Side-chain changes in a nanobody against bacterial cytochrome c

The target is a bacterial cytochrome c: MDRGVIIYEDFCMNCHLVDGEGVENVIPPLALSDFLMKNREESLKVVKFGQSGKIVVNGKTYNGTMTAMGLTGQEIADVMNYITNSFGNSNAIKFTEQEVLKIEK

The starting nanobody (VHH), numbered sequentially along its chain, is: QLQLVESGGGLVQAGGSLRLSCTASGRSFLMGWFRQGPGKEREFVALIQVIGGITYYADSVKGRFTISRDNAKNTLYLQMNSLKSEDTAVYYCAAVARDREKVKTAYYWGKGTRVTVSS

Predicted structure:
């Protein structure tokens, strides 16, 4: 979606880079990410509330901090739909604003 | 197009300190330091998010090295404390930015500054 791409460019690309590749061993990839594609609720929590501490993505451990970006529920749904259907990812189950709003810490 | 100029390298005794600087000619997503020891591949040292200021460090330097940036001067720093002989390397300033012509991520590298840590 055009809105999701704009949100990605404005808030996510600074770290995850143009093609969601991240930085090897430093910033986890979104491209072909097992964490992202297998952990729908946890991925929403990461975007909504941020993430710190260890996570494992594609068999590699990352131990950094991702701050919450202050996005609205609709913006989170839009960017998640973009991310999960870009960079080699494919997701048939759309994210909605209502789903994001129900997510709690 | 994006140019990076490093300085501050030199010879230092183990346990000593050095501060590296890198001045950049343009804007980027991330800036950082990589190093290449004799006969080794270039390896990650530290990275800083230009806008948000989030920092990342290799495990081998955590607690000893500090990356920082002066936004007004577009200058990146690496404060290296408690230096060890294994820190001997050429240190490269790096910037990660969008290549507007190809609409992809590009890495830009300085020419490097040599750090030698003697026993």
């Amino acid at each position: 979606m055009d809105r999701g791409v704009i949100i990605y460019e404005d808030f996510c690309m600074n770290c995850h880079l143009v093609d969601g590749e991240g930085v090897e061993n430093v910033i986890p990839p979104l491209a072909l990410s097992d964490f992202l594609m297998k952990n729908r609720e946890e991925s929403l929590k990461v975007v909504k509330f941020g993430q710190s501490g260890k996570i494992v993505v594609n068999g590699k451990t990352y131990n950094g901090t991702m701050t919450a970006m202050g996005l609205t529920g609709q913006e989170i749904a839009d960017v998640m739909n973009y991310i999960t259907n870009s960079f080699g990812n494919s997701n048939a189950i759309k994210f909605t604003e209502q789903e994001v709003l129900k997510i709690e810490k | 197009q994006l140019q990076l100029v490093e300085s501050g390298g030199g010879l230092v005794q183990a346990g000593g300190s050095l501060r590296l600087s890198c001045t950049a000619s343009g804007r980027s997503f991330l800036m950082g330091w990589f190093r290449q020891g004799p006969g080794k591949e270039r390896e990650f040292v530290a990275l800083i998010q230009v806008i948000g200021g989030i920092t990342y460090y290799a495990d081998s330097v955590k607690g000893r090295f500090t990356i920082s940036r002066d936004n007004a001067k577009n200058t990146l720093y690496l404060q290296m404390n408690s230096l060890k002989s294994e820190d001997t390397a050429v240190y490269y300033c790096a910037a990660v930015a969008r290549d507007r012509e190809k609409v992809k991520t590009a890495y830009y590298w300085g020419k490097g500054t040599r750090v030698t840590v003697s026993s």

All structures and shifts in binding described here are computed predictions, not measurements.

Step 1 makes two changes to the binder, p.Val103Trp and p.Tyr107Phe, after which the complex shows impaired predicted binding. Originally, Val103 only grazes target Val18, and Tyr107 lies just within reach of target Leu17 and Val23. The variant cannot be placed reliably on the target, so either the added bulk or the missing hydroxyl could be responsible. The starting design remains the incumbent, the best so far and the basis for the next step.

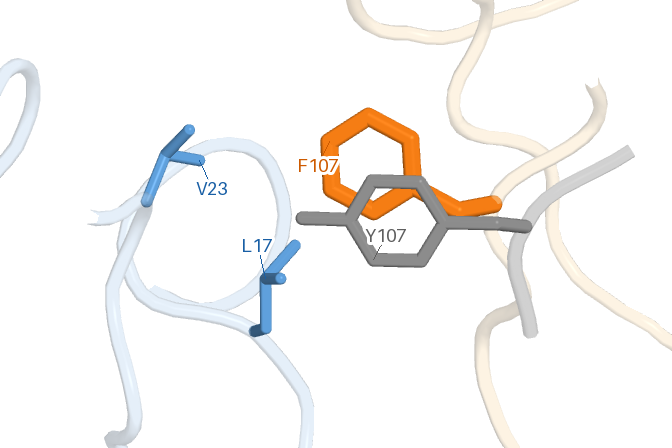
Binder p.Tyr107Phe near target Leu17 and Val23, with the old side chain gray, the new one orange and target residues blue. In every panel, a dashed line is a polar contact in that particular model; the description keeps to bonds found in a majority of the models.

In step 2, with p.Leu30Phe and p.Tyr56Met, predicted binding goes down. The incumbent's Leu30 rests against target Ile27, while its Tyr56 covers target Val26 and Ile27. Both replacements are hydrophobic, yet no dependable bound arrangement emerges, which suggests that this nonpolar patch is sensitive to shape. Neither is kept.

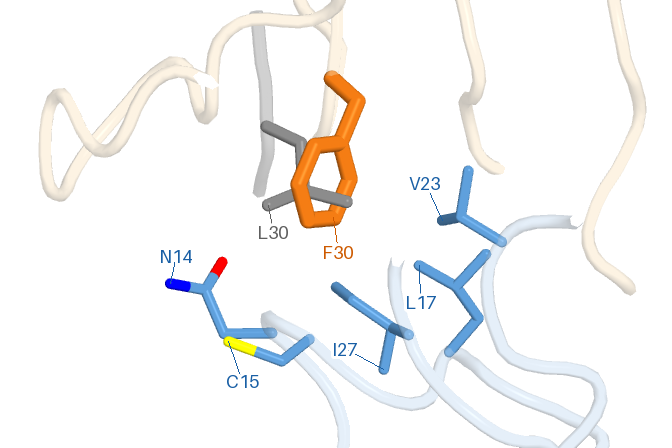
Binder p.Leu30Phe among target Asn14, Cys15, Leu17, Val23 and Ile27.

Step 3, p.Ile51Gln, gives a predicted affinity gain. Isoleucine merely brushes target Asn14, whereas glutamine forms a hydrogen bond with it. An amide can pair with another amide as a hydrocarbon cannot, which plausibly explains the gain. Gln51 joins the incumbent.

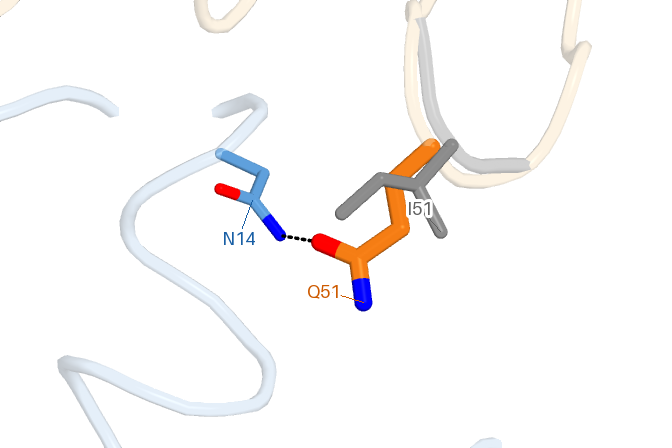
Binder p.Ile51Gln beside target Asn14.

Following p.Val96Ile in step 4, the modelled complex shows improved binding. Both side chains sit against target Leu17, so the partner is unchanged. The extra carbon probably fills the space beside that leucine more snugly while preserving the branched shape. Ile96 is carried forward.

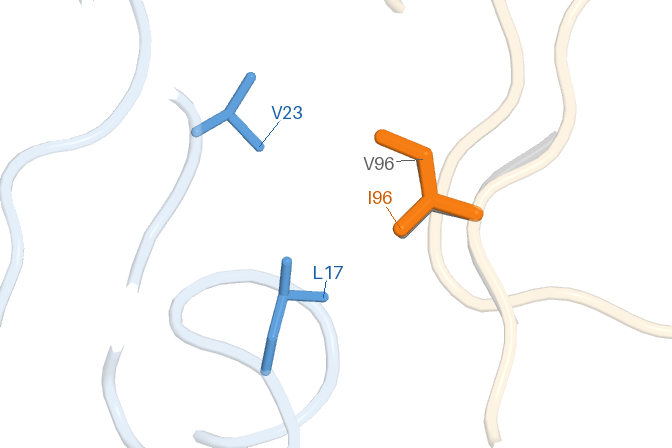
Binder p.Val96Ile near target Leu17 and Val23.

With p.Tyr56Ile in step 5, binding is expected to fall. Isoleucine still meets target Val26 and Ile27, but binder Leu30 loses target Ile27 and binder Arg98 loses target Val18. Replacing the broad ring may alter how the whole nanobody sits. The incumbent keeps Tyr56.

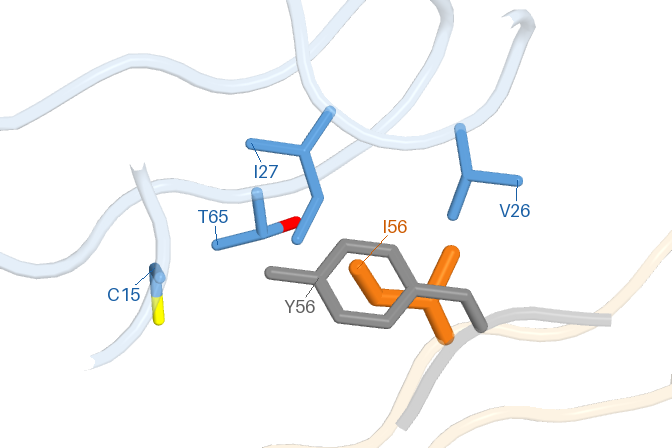
Binder p.Tyr56Ile with target Cys15, Val26, Ile27 and Thr65.

Step 6 pairs p.Leu30His with p.Gln51Leu, for a large predicted affinity loss. The pair puts a polar ring where leucine met target Ile27 and removes the amide that bonded to target Asn14. Either could be costly, but the variant's placement is too uncertain to read new contacts. Both changes are dropped.

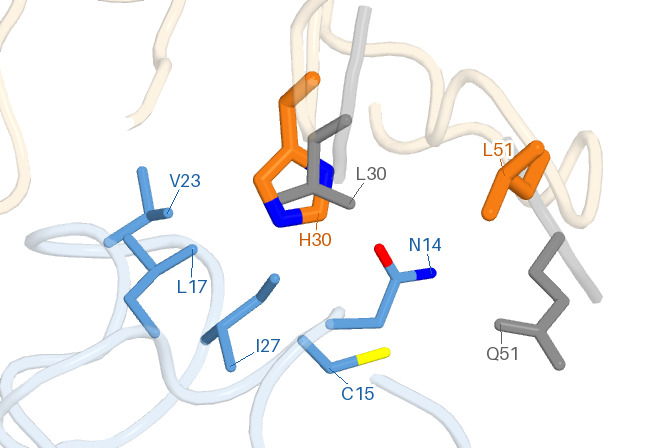
Binder p.Leu30His and p.Gln51Leu with target Asn14, Cys15, Leu17, Val23 and Ile27.

After p.Gln51Ile and p.Arg98Lys in step 7, the complex shows essentially unchanged predicted binding. Ile51 gives up the hydrogen bond to target Asn14. Lys98 still reaches target Val18 but lacks arginine's contact with target Met13. Given step 3, a decline would be reasonable, and the contacts do not explain its absence. The incumbent retains Gln51 and Arg98.

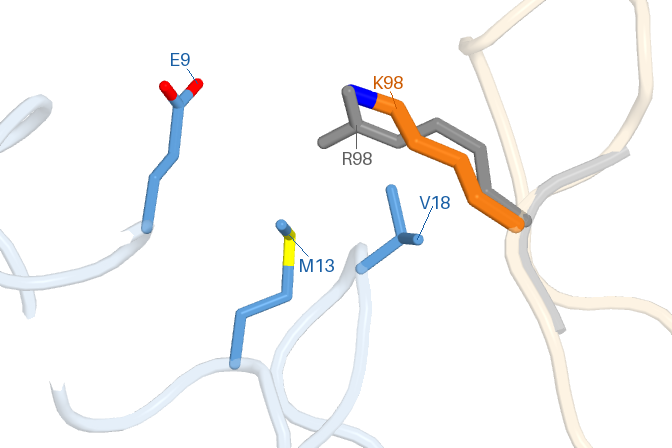
Binder p.Arg98Lys near target Glu9, Met13 and Val18.

In step 8, with p.Tyr107Ile, computed binding goes down sharply. The tyrosine only skims target Val23, yet the isoleucine variant has no trustworthy position on the target. So light a contact does not account for the loss; the ring may instead support the binder's own loop. Tyr107 stays.

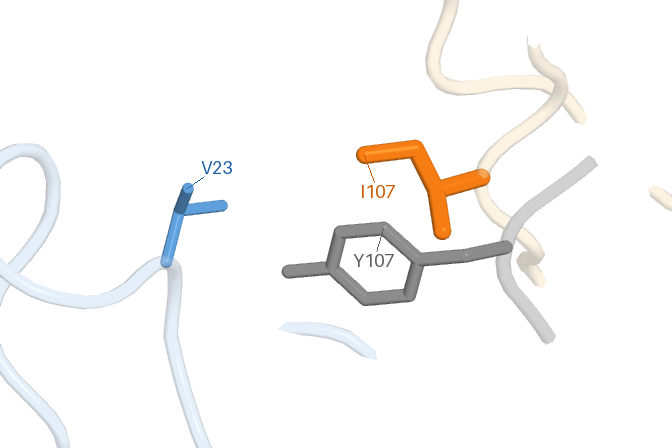
Binder p.Tyr107Ile beside target Val23.

Step 9, p.Tyr56Val, brings a large predicted affinity loss. Valine holds on to target Val26 but no longer reaches Ile27, and a new contact between binder Leu47 and target Val26 does not compensate. Together with step 5, this suggests that the cost grows as the side chain shrinks. The incumbent stands.

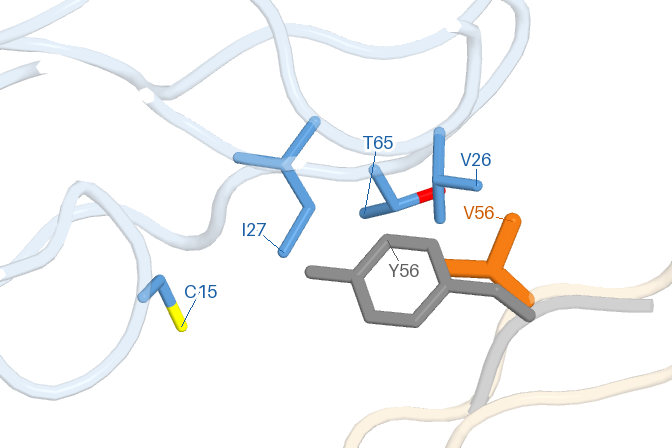
Binder p.Tyr56Val with target Cys15, Val26, Ile27 and Thr65.

Following p.Thr105Asn in step 10, the complex shows severely impaired predicted binding. Threonine lies against target Leu17 and hydrogen bonds to both the target's Val18 backbone and its Glu21. The asparagine variant yields no reliable bound structure. Although also polar, asparagine is longer and lacks the compact pairing of methyl and hydroxyl that this spot appears to suit. Thr105 is retained.

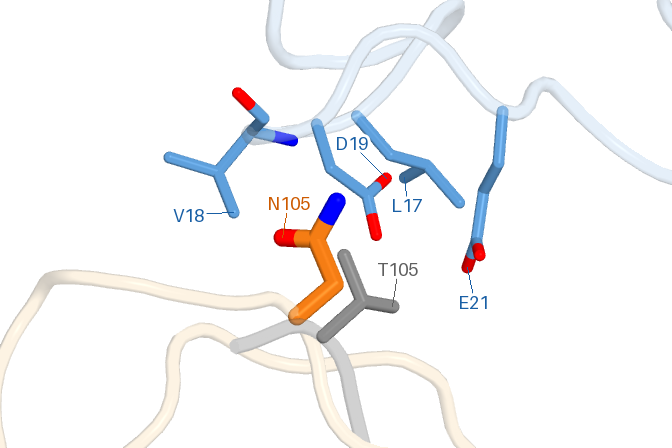
Binder p.Thr105Asn among target Leu17, Val18, Asp19 and Glu21.

With p.Phe29Val and p.Gln49Val in step 11, modelled binding declines. The phenylalanine ring spans target Met13, Asn14, Leu17 and Val18, whereas Val29 has only glancing contact with Asn14 and Leu17. Val49 preserves glutamine's contact with target Cys15. The missing ring is the likelier cause, though the pair does not isolate it, and neither change is adopted.

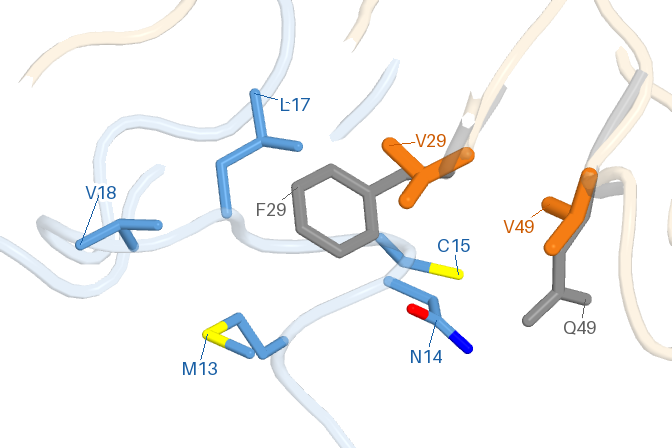
Binder p.Phe29Val and p.Gln49Val with target Met13, Asn14, Cys15, Leu17 and Val18.

Step 12, p.Lys102Thr, produces a predicted affinity gain. Neither residue makes lasting contact with the target, but nearby binder Lys104 now forms a salt bridge with target Asp19. The effect seems indirect: removing a long, positively charged neighbor may let the loop present Lys104 more favorably. Thr102 enters the incumbent.

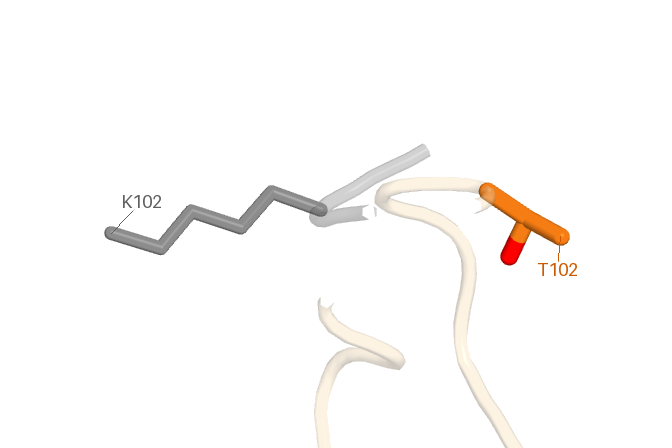
Binder p.Lys102Thr, with the old binder laid onto the new pose and no target residue close enough to draw.

After p.Phe29Asn and p.Lys104Leu in step 13, the complex shows much weaker predicted binding. A small amide replaces the ring that covered target Met13, Asn14, Leu17 and Val18, and uncharged leucine cannot make the salt bridge to target Asp19. The variant's bound geometry is unresolved, and the loss cannot be divided between the changes. Both are discarded.

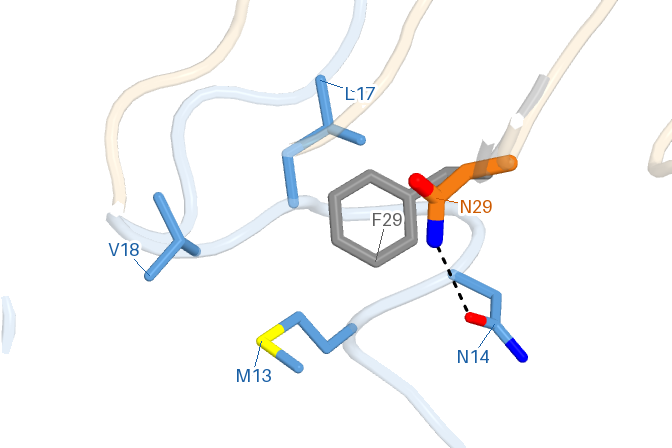
Binder p.Phe29Asn among target Met13, Asn14, Leu17 and Val18.

In step 14, with p.Leu47Phe, expected binding drops steeply. Leucine and phenylalanine both contact target Val23, so the contacts alone offer no explanation. The larger, more rigid ring may fit poorly in the space available. The incumbent keeps Leu47.

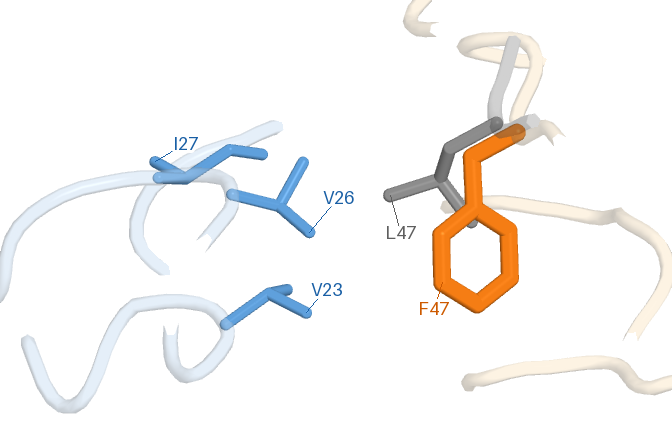
Binder p.Leu47Phe near target Val23, Val26 and Ile27.

Step 15, p.Lys104Arg, leaves predicted affinity near parity. Arginine preserves the salt bridge to target Asp19, although lysine's close packing against that residue is lost, as is that of binder Thr105 against target Glu21. Either positive side chain appears to serve, and Lys104 remains.

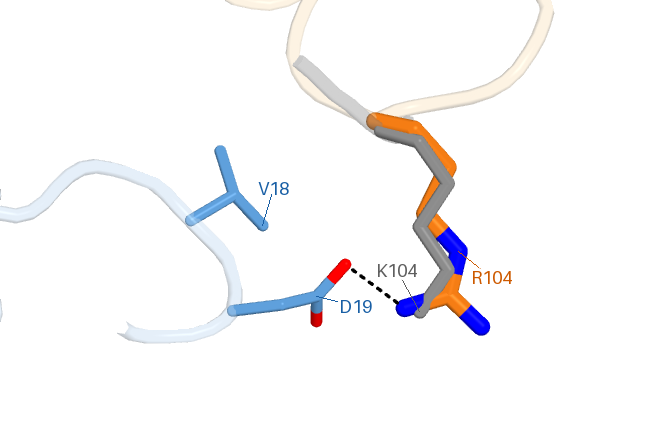
Binder p.Lys104Arg beside target Val18 and Asp19.

Following p.Ile96Phe and p.Arg98Ile in step 16, the modelled complex shows greatly impaired binding. Position 96 trades target Leu17 for Val23, and position 98 trades target Val18 for Met13. Binder Phe29 loses target Met13 and Val18, and binder Thr105 no longer nestles against target Glu21. In return, binder Leu47 reaches target Val26 and binder Tyr107 hydrogen bonds to target Glu21. The interface seems to shift at the expense of its central contacts, and neither change is kept.

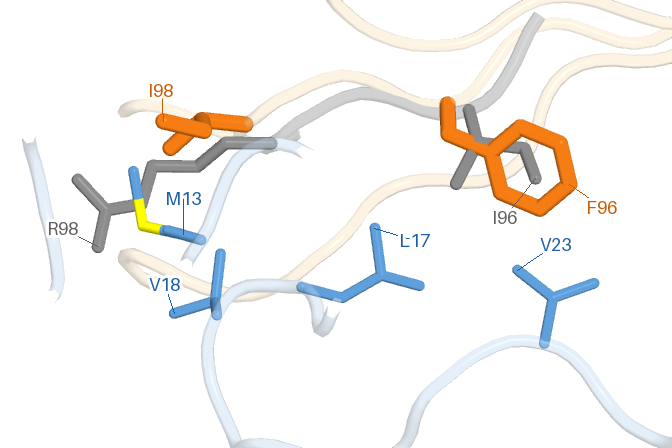
Binder p.Ile96Phe and p.Arg98Ile with target Met13, Leu17, Val18 and Val23.

With p.Gln49Ala and p.Gly52Leu in step 17, predicted binding goes up. Gln49 lay against target Asn14 and Cys15, while alanine scarcely reaches Cys15. Leu52, however, meets target Met69, where glycine had no stable contact. This new hydrophobic pairing is a plausible source of the gain, but neither change is tested alone. Both are carried forward.

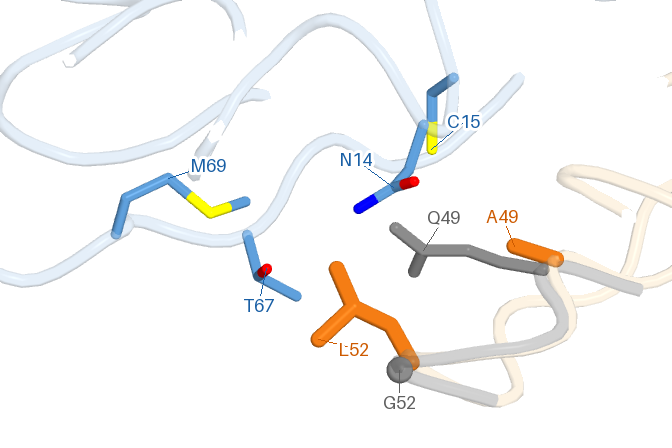
Binder p.Gln49Ala and p.Gly52Leu with target Asn14, Cys15, Thr67 and Met69.

The best design of the series combines p.Gln49Ala, p.Ile51Gln, p.Gly52Leu, p.Val96Ile and p.Lys102Thr. It is predicted to bind far better than the start, and its interface is modelled with confidence.

Its sequence is: QLQLVESGGGLVQAGGSLRLSCTASGRSFLMGWFRQGPGKEREFVALIAVQLGITYYADSVKGRFTISRDNAKNTLYLQMNSLKSEDTAVYYCAAIARDRETVKTAYYWGKGTRVTVSS

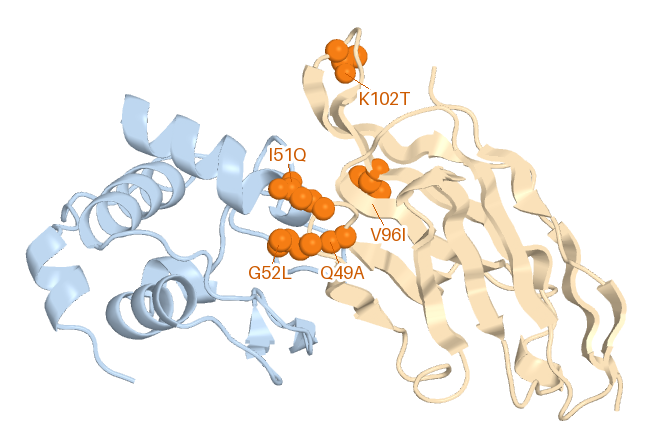
The whole final complex, with the target pale blue, the binder pale orange and side chains that differ from the start as orange spheres.

Against this target, the predictions favor well-fitted hydrophobic contacts. Around target Leu17 and Val18, that means a broad ring at binder position 29 and isoleucine over valine at 96, with Arg98 alongside. Along target Val23, Val26 and Ile27, it means binder Leu47 and the large ring of Tyr56, accompanied by Leu30 and the untested Phe44. Binder Leu52, introduced together with Ala49, extends the interface to target Met69.

The favored polar partners are binder Gln51 for target Asn14, binder Thr105 for the target's Val18 backbone and Glu21, and a positive charge at binder position 104 for target Asp19, with threonine preferred to lysine at nearby 102. In the binder, the predictions argue against smaller aliphatic residues at 56, phenylalanine at 47, asparagine at 105 and isoleucine at 107, however lightly Tyr107 meets the target. Shrinking Phe29 or placing rings at 30 or 96 also looks unfavorable, though that evidence comes only from paired changes.